Student: What is the starting design, and how does it sit? The target is a CutA-like periplasmic cation tolerance protein from Fokinia: MISIIYTTFQTTHDAKEIAMKILHEKLAFCVNLIPGAQSFYLSEGKMQNIEEVVLLIKTVEKCEDNLMKFISVHHPYDIPFIAKIASIPKDKCNDLYVNWLQTSEQHNFS

The binder is a nanobody, numbered sequentially along its chain: DVQLQASGGGSVQAGGSLRLSCVASQNIDDFQAMGWYRQVPGSQRERVALIDGDDTFYAGSVEGRFTISRDNAKNSIYLQMNNLKPEDSAVYYCRAYQDRFYWGQGTQVTVSS

The predicted pose of the binder on its target:
């Protein structure tokens, strides 16, 4: 199973910092940073609108708990949103990517 | 349970320095990560610095000016704050993670222009 984890950051600096650490700790195989998200929410009855950077983190099921814990512990927000948004069987992903991921998984966990 | 005691806050003019200390009630080797957060009234707390083993994390606004460090023998972490600016004025909190997050009481830092 290929897992996609979603979280957001206020700045590209914060997003890059944690993305590089995630990869260095071998908790994921690829991280996409998507700047320019518009986030709307109510705070004390008032509409808030802030710009955020979205992280999409591609990993495998065995890494999920450690990855979620790592993000939670190192996240700059007091109350971050961190969630698994997709679980993809490897036969539902293109072969070249699956082969690359399996090779990377063997190096990281053997 | 786990208690964190933060100290070292105070008033300083812009360009000055302060050193914050946070003492834990137990061996800090038991924590995965420890760090400093700050809060101004009406805002959420924001991470200033975090240390996890040899890895350090800094907010972009303080990088190059602030240094987090740890002293295992004293069960303490420190935040050395140099070249302080008025926008650094906040209540600073120590935080540690083990099985859950633990917060210390805040220490006020006030930087006047």
């Amino acid at each position: 199973m290929i897992s996609i984890i979603y979280t957001t950051f206020q700045t590209t600096h914060d997003a890059k910092e944690i993305a590089m650490k995630i990869l260095h700790e071998k908790l994921a195989f690829c991280v996409n940073l998507i700047p320019g998200a518009q986030s709307f929410y109510l705070s004390e009855g008032k509409m808030q609108n802030i710009e955020e950077v979205v992280l999409l983190i591609k990993t495998v099921e065995k890494c999920e708990d450690n990855l979620m814990k790592f993000i939670s512990v190192h996240h700059p927000y007091d109350i971050p949103f961190i969630a698994k948004i997709a679980s993809i069987p490897k036969d539902k992903c293109n072969d070249l990517y699956v082969n690359w991921l399996q090779t990377s998984e063997q190096h990281n966990f053997s | 349970d786990v208690q964190l005691q933060a100290s070292g806050g105070g008033s300083v003019q812009a360009g000055g320095s302060l050193r914050l200390s946070c003492v834990a009630s137990q061996n800090i080797d038991d924590f995965q990560a420890m760090g400093w957060y700050r809060q101004v009234p009406g805002s959420q707390r924001e991470r200033v610095a975090l240390i996890d083993g040899d890895d350090t994390f800094y907010a972009g606004s303080v990088e190059g000016r602030f240094t987090i460090s740890r002293d295992n023998a004293k069960n303490s972490i420190y935040l050395q704050m140099n070249n302080l600016k008025p926008e650094d004025s906040a209540v600073y909190y120590c935080r540690a993670y083990q099985d859950r997050f633990y917060w210390g009481q805040g220490t006020q830092v006030t930087v006047s222009s």

Tutor: Every structure and outcome here is a computed prediction, unconfirmed by experiment. The binder's CDR2 lies against target helices around Glu17, Lys21 and His74, while CDR3 covers the target's Lys69 and Val73. Framework Arg45 and Arg47 form salt bridges with the target's Asp78 and Glu17. This design is our first baseline.

Student: The binder's Phe57 rests against the target's Glu17, Lys21 and His74. Should a Phe57Asn candidate bind worse?

Tutor: Yes, far worse in the prediction, with no reliable placement on the target. A small polar amide probably cannot replace the ring's broad packing surface.

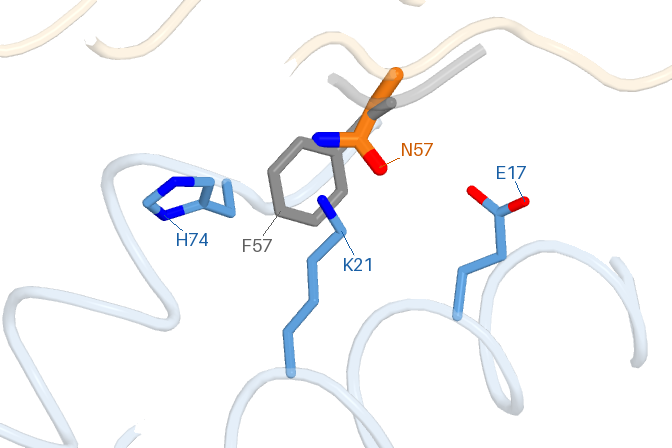
Phe57Asn beside target Glu17, Lys21 and His74, with the old side chain gray, the new one orange and target residues blue. In every panel, a dashed line is a polar contact in that particular model; only those that persist from model to model count as bonds in the text.

Student: Binder Asp55 pairs with target Lys21 near Glu25, and Arg95 hydrogen-bonds to target Val73's backbone. True or false: Asp55Trp with Arg95Leu favors binding.

Tutor: False; predicted binding falls sharply, and the pose becomes uncertain. Both mutations remove polar contacts, so neither can be blamed alone.

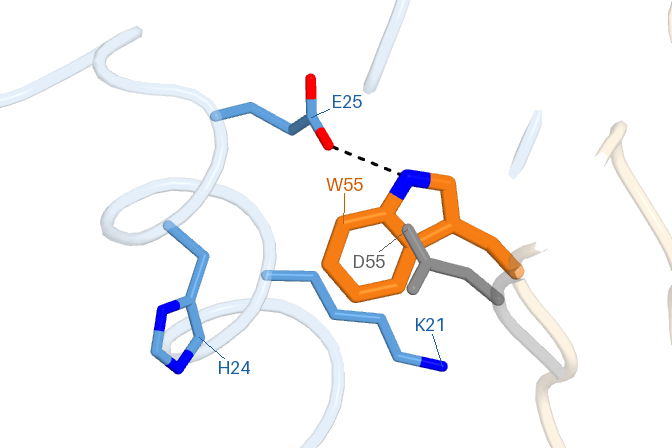
Asp55Trp near target Lys21, His24 and Glu25.

Student: Binder Leu50, like Phe57, touches target His74. Does Leu50Val with Phe57Tyr bind more tightly?

Tutor: No, about as tightly in the model, so the baseline stays. Val50 loses steady contact, while Tyr57 keeps the ring's partners and adds target Ile18. Retaining an aromatic ring may be what holds this patch together.

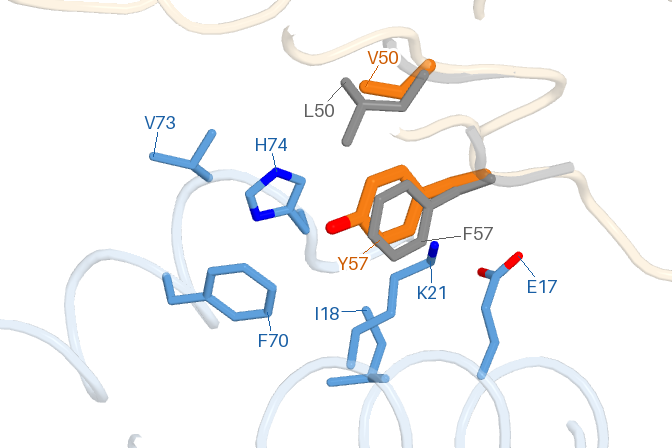
Leu50Val and Phe57Tyr among target Glu17, Ile18, Lys21, Phe70, Val73 and His74.

Student: In CDR3, Tyr97 lies on the target's Lys69 and Val73. Any penalty from Tyr97Arg?

Tutor: None; it brings a large predicted gain and becomes the baseline. Arg97 still packs against Val73 and hydrogen-bonds to target Ser72, probably because its long, flexible chain can do both. Elsewhere, binder Arg45 and Arg47 lose their salt bridges, Arg95 gains one with target Asp78, and Thr56 gains a backbone hydrogen bond to target Lys21.

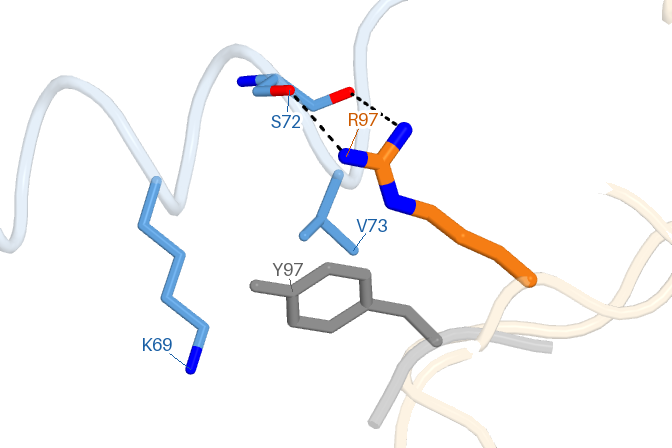
Tyr97Arg beside target Lys69, Ser72 and Val73.

Student: Gln32 in CDR1 touches target Val73, while binder Gln98 has no lasting contact. Should Gln32Glu with Gln98Arg bind worse?

Tutor: No, the prediction is about level, and neither is kept. Glu32 adds a salt bridge to target Lys69, and Arg98 finds no steady partner. The bridge may be worth little, or Arg98 may offset it.

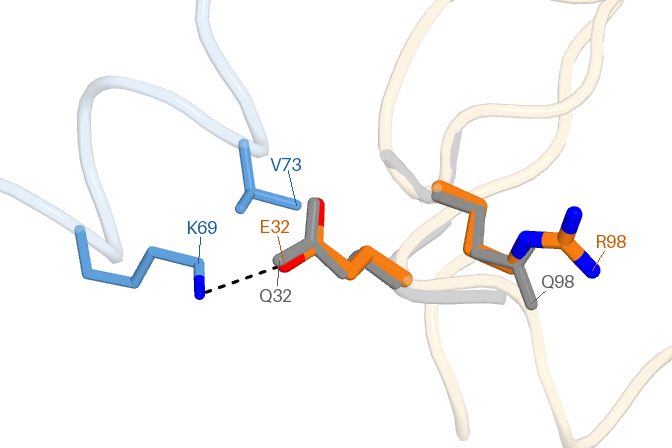
Gln32Glu and Gln98Arg, with target Lys69 and Val73.

Student: Back to Leu50, against target His74. True or false: Leu50Thr favors binding.

Tutor: False; modelled binding is much weaker, without a dependable pose. Similarly sized valine was tolerated alongside Tyr57, so threonine's polarity may matter more than its shortness.

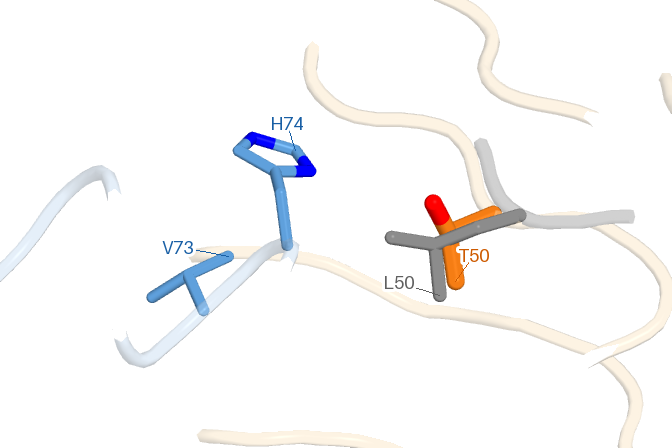
Leu50Thr near target Val73 and His74.

Student: Asp55 bridges to target Lys21, and binder Tyr58 bonds through its backbone to target Glu17. Does Asp55Tyr with Tyr58Arg bind more tightly?

Tutor: No, predicted binding is much the same, so the baseline holds. Tyr55 hydrogen-bonds to target Glu25 and packs against it and Phe70, perhaps compensating for the lost bridge. Arg58 keeps the backbone bond and adds another to target His13.

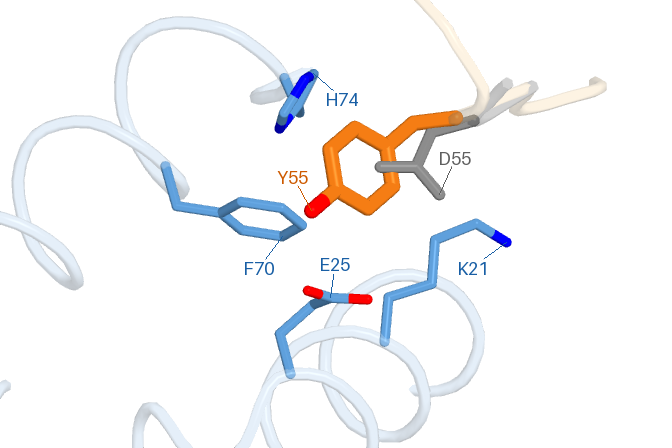
Asp55Tyr among target Lys21, Glu25, Phe70 and His74.

Student: Binder Thr56 reaches target Lys21 through a backbone hydrogen bond. Any penalty from Thr56Trp?

Tutor: Yes, a large predicted one, and no convincing pose emerges. Tryptophan has the same backbone atoms, so the contact alone doesn't explain this; its bulk might disturb the shape of CDR2.

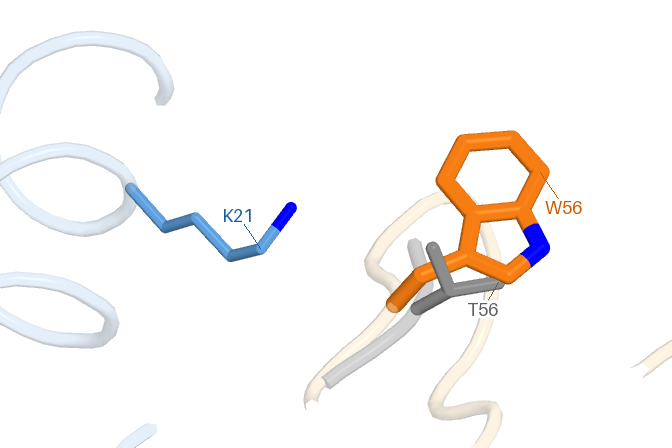
Thr56Trp laid onto the baseline's pose, near target Lys21.

Student: Should Leu50Thr with Asp55Ile bind worse? The old residues meet target His74 and Lys21, respectively.

Tutor: Yes, plainly worse in the model. Thr50 makes no steady contact, while Ile55 lies against target Glu25 and Phe70. The drop is smaller than for Leu50Thr alone, suggesting that isoleucine's packing partly compensates.

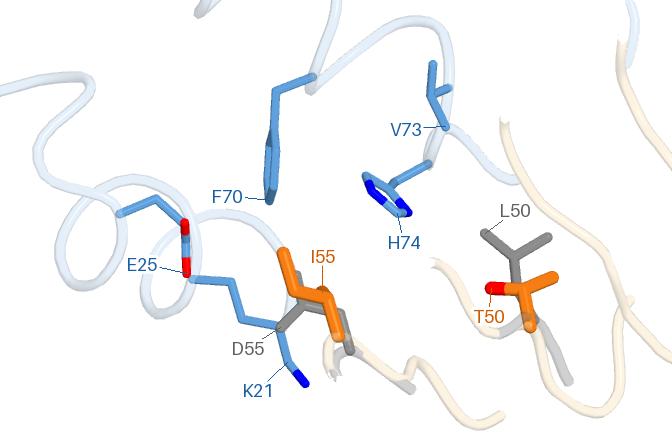
Leu50Thr and Asp55Ile among target Lys21, Glu25, Phe70, Val73 and His74.

Student: Binder Gln32 and Arg97 both touch target Val73, and Arg97 bonds to Ser72. True or false: Gln32Asp with Arg97Tyr favors binding.

Tutor: False; it is predicted to disfavor binding strongly. Asp32 pairs with target Lys69 but leaves Val73, and Tyr97 lacks the Ser72 bond. Undoing the earlier gain at 97 is the likely cause, though Asp32 could contribute.

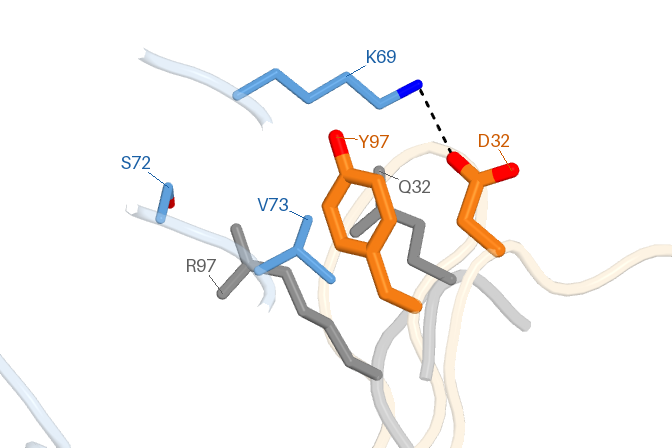
Gln32Asp and Arg97Tyr beside target Lys69, Ser72 and Val73.

Student: Thr56 has its backbone bond to target Lys21, and binder Ala59 only grazes target His13 and Asp14. Does Thr56Trp with Ala59His bind more tightly?

Tutor: No, far less tightly by prediction, and its placement is uncertain. Trp56 did that alone, so we learn only that His59 doesn't rescue it.

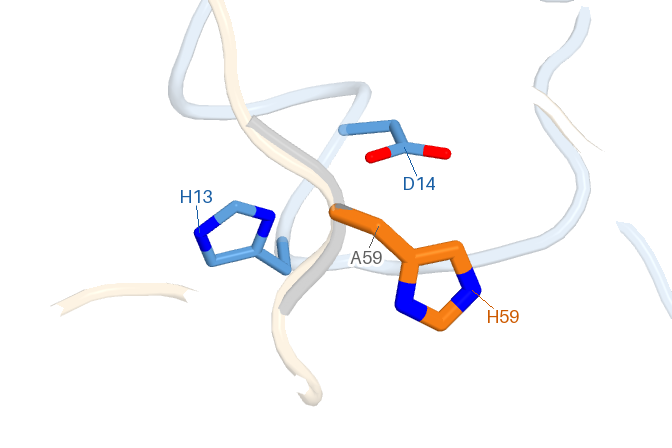
Ala59His laid onto the baseline's pose, near target His13 and Asp14.

Student: Gln32 sits on target Val73, and Arg100 in CDR3 has no regular partner. Any penalty from Gln32Glu with Arg100Glu?

Tutor: None; predicted binding clearly improves, making this the baseline. Glu32 bridges to target Lys69 while still touching Val73, and Glu100 makes no steady contact. Since Glu32 with Arg98 was neutral, the more negative overall charge may help, but neither mutation is isolated.

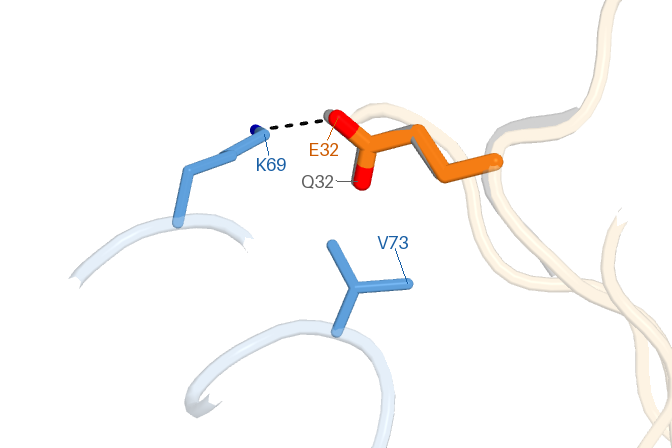
Gln32Glu beside target Lys69 and Val73.

Student: Should Phe57Ser with Arg97His bind worse? Phe57 covers the patch around target His74, and Arg97 meets target Ser72 and Val73.

Tutor: Yes, far worse in the prediction, with no trustworthy pose. Serine at 57 resembles the earlier asparagine in being small and polar, but losing Arg97 could also explain it.

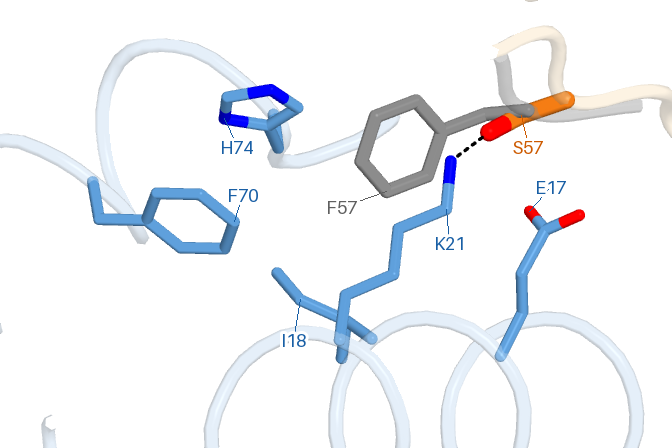
Phe57Ser among target Glu17, Ile18, Lys21, Phe70 and His74.

Student: Asp55 still pairs with target Lys21 close to Glu25, and Tyr58's backbone bonds to target Glu17. True or false: Asp55Val with Tyr58His favors binding.

Tutor: True; the predicted gain is clear, and both enter the baseline. Val55 packs against Lys21, while the backbones of binder His58 and Gly60 gain bonds to target His13. Removing a negative charge beside Glu25 may help, though tyrosine and isoleucine at 55 brought no net gain in their combinations.

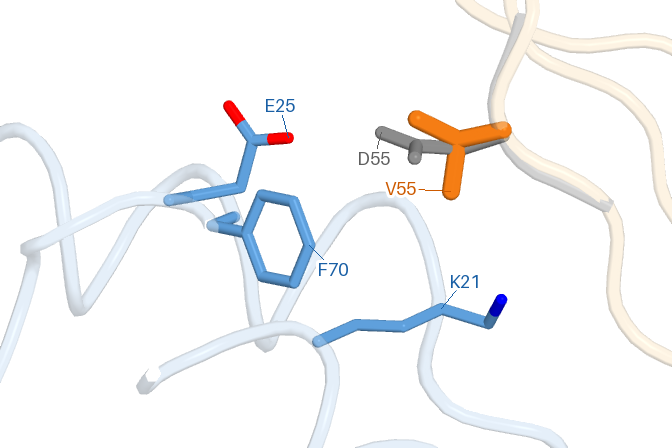
Asp55Val near target Lys21, Glu25 and Phe70.

Student: Binder His58 now has backbone bonds to target His13 and Glu17. Does His58Tyr bind more tightly?

Tutor: No, about equally in the model, so His58 stays. Tyrosine keeps both bonds, which suggests that this side chain matters little and that Val55 supplied the previous gain.

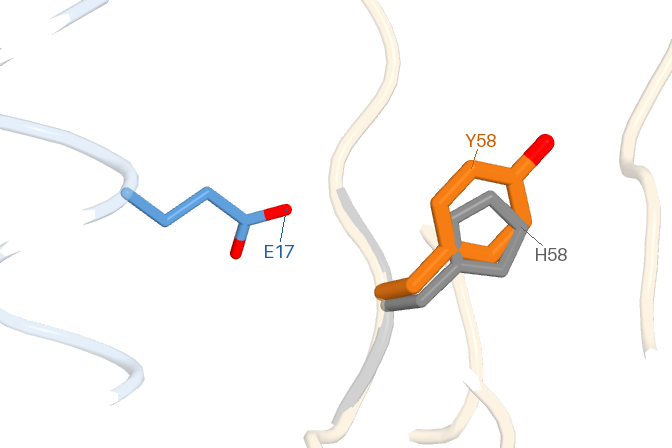
His58Tyr beside target Glu17.

Student: Binder Arg97 contacts target Ser72 and Val73, but sits near the like charge of Lys69. Any penalty from Arg97Tyr alone?

Tutor: Yes, a large predicted penalty. Tyr97 keeps only the Val73 packing. Arginine's reach to Ser72 apparently outweighs any repulsion from Lys69.

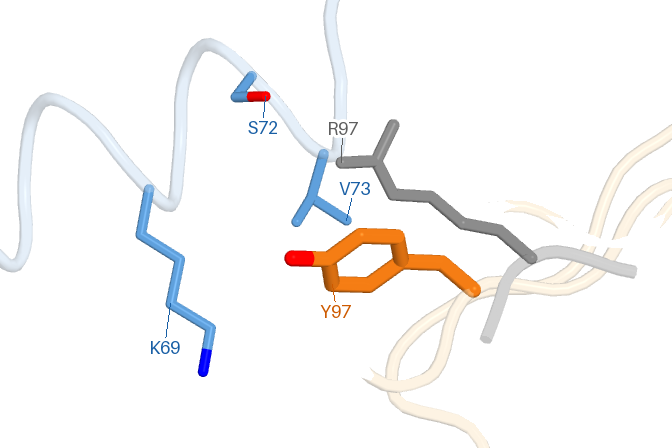
Arg97Tyr beside target Lys69, Ser72 and Val73.

Student: Which design is best overall?

Tutor: The one carrying Gln32Glu, Asp55Val, Tyr58His, Tyr97Arg and Arg100Glu. It has a confidently modelled interface and is predicted to bind far better than the start: DVQLQASGGGSVQAGGSLRLSCVASQNIDDFEAMGWYRQVPGSQRERVALIDGDVTFHAGSVEGRFTISRDNAKNSIYLQMNNLKPEDSAVYYCRARQDEFYWGQGTQVTVSS

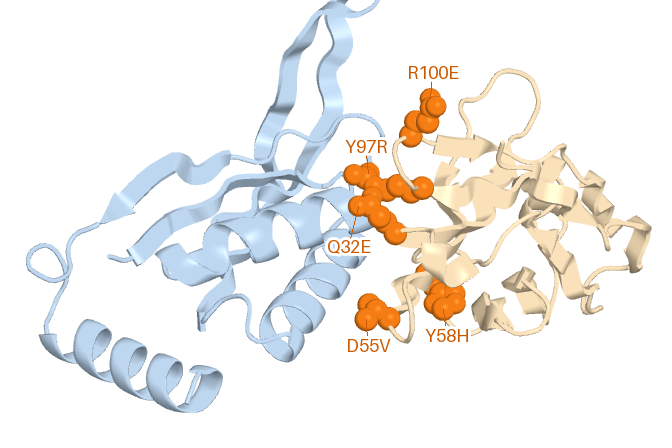
The final complex, with the target pale blue, the binder pale orange and the changed side chains as orange spheres.

Student: So what does this target want from a binder?

Tutor: The predictions favor two anchors: an aromatic ring at binder position 57, over target Glu17, Ile18, Lys21 and His74, and arginine at 97, reaching target Ser72 and Val73. Around them, they favor nonpolar side chains at 50, against target His74, and at 55, where valine lies on target Lys21. Binder Asp52 and Arg47 also hydrogen-bond to His74, though neither is varied here.

The binder's backbone at 56, 58 and 60 bonds to target His13, Glu17 and Lys21, and position 58 tolerates different side chains. Glutamate at 32, facing target Lys69, is favored together with glutamate at 100. The predictions argue against small polar residues at 57, threonine at 50, tryptophan at 56 and tyrosine at 97.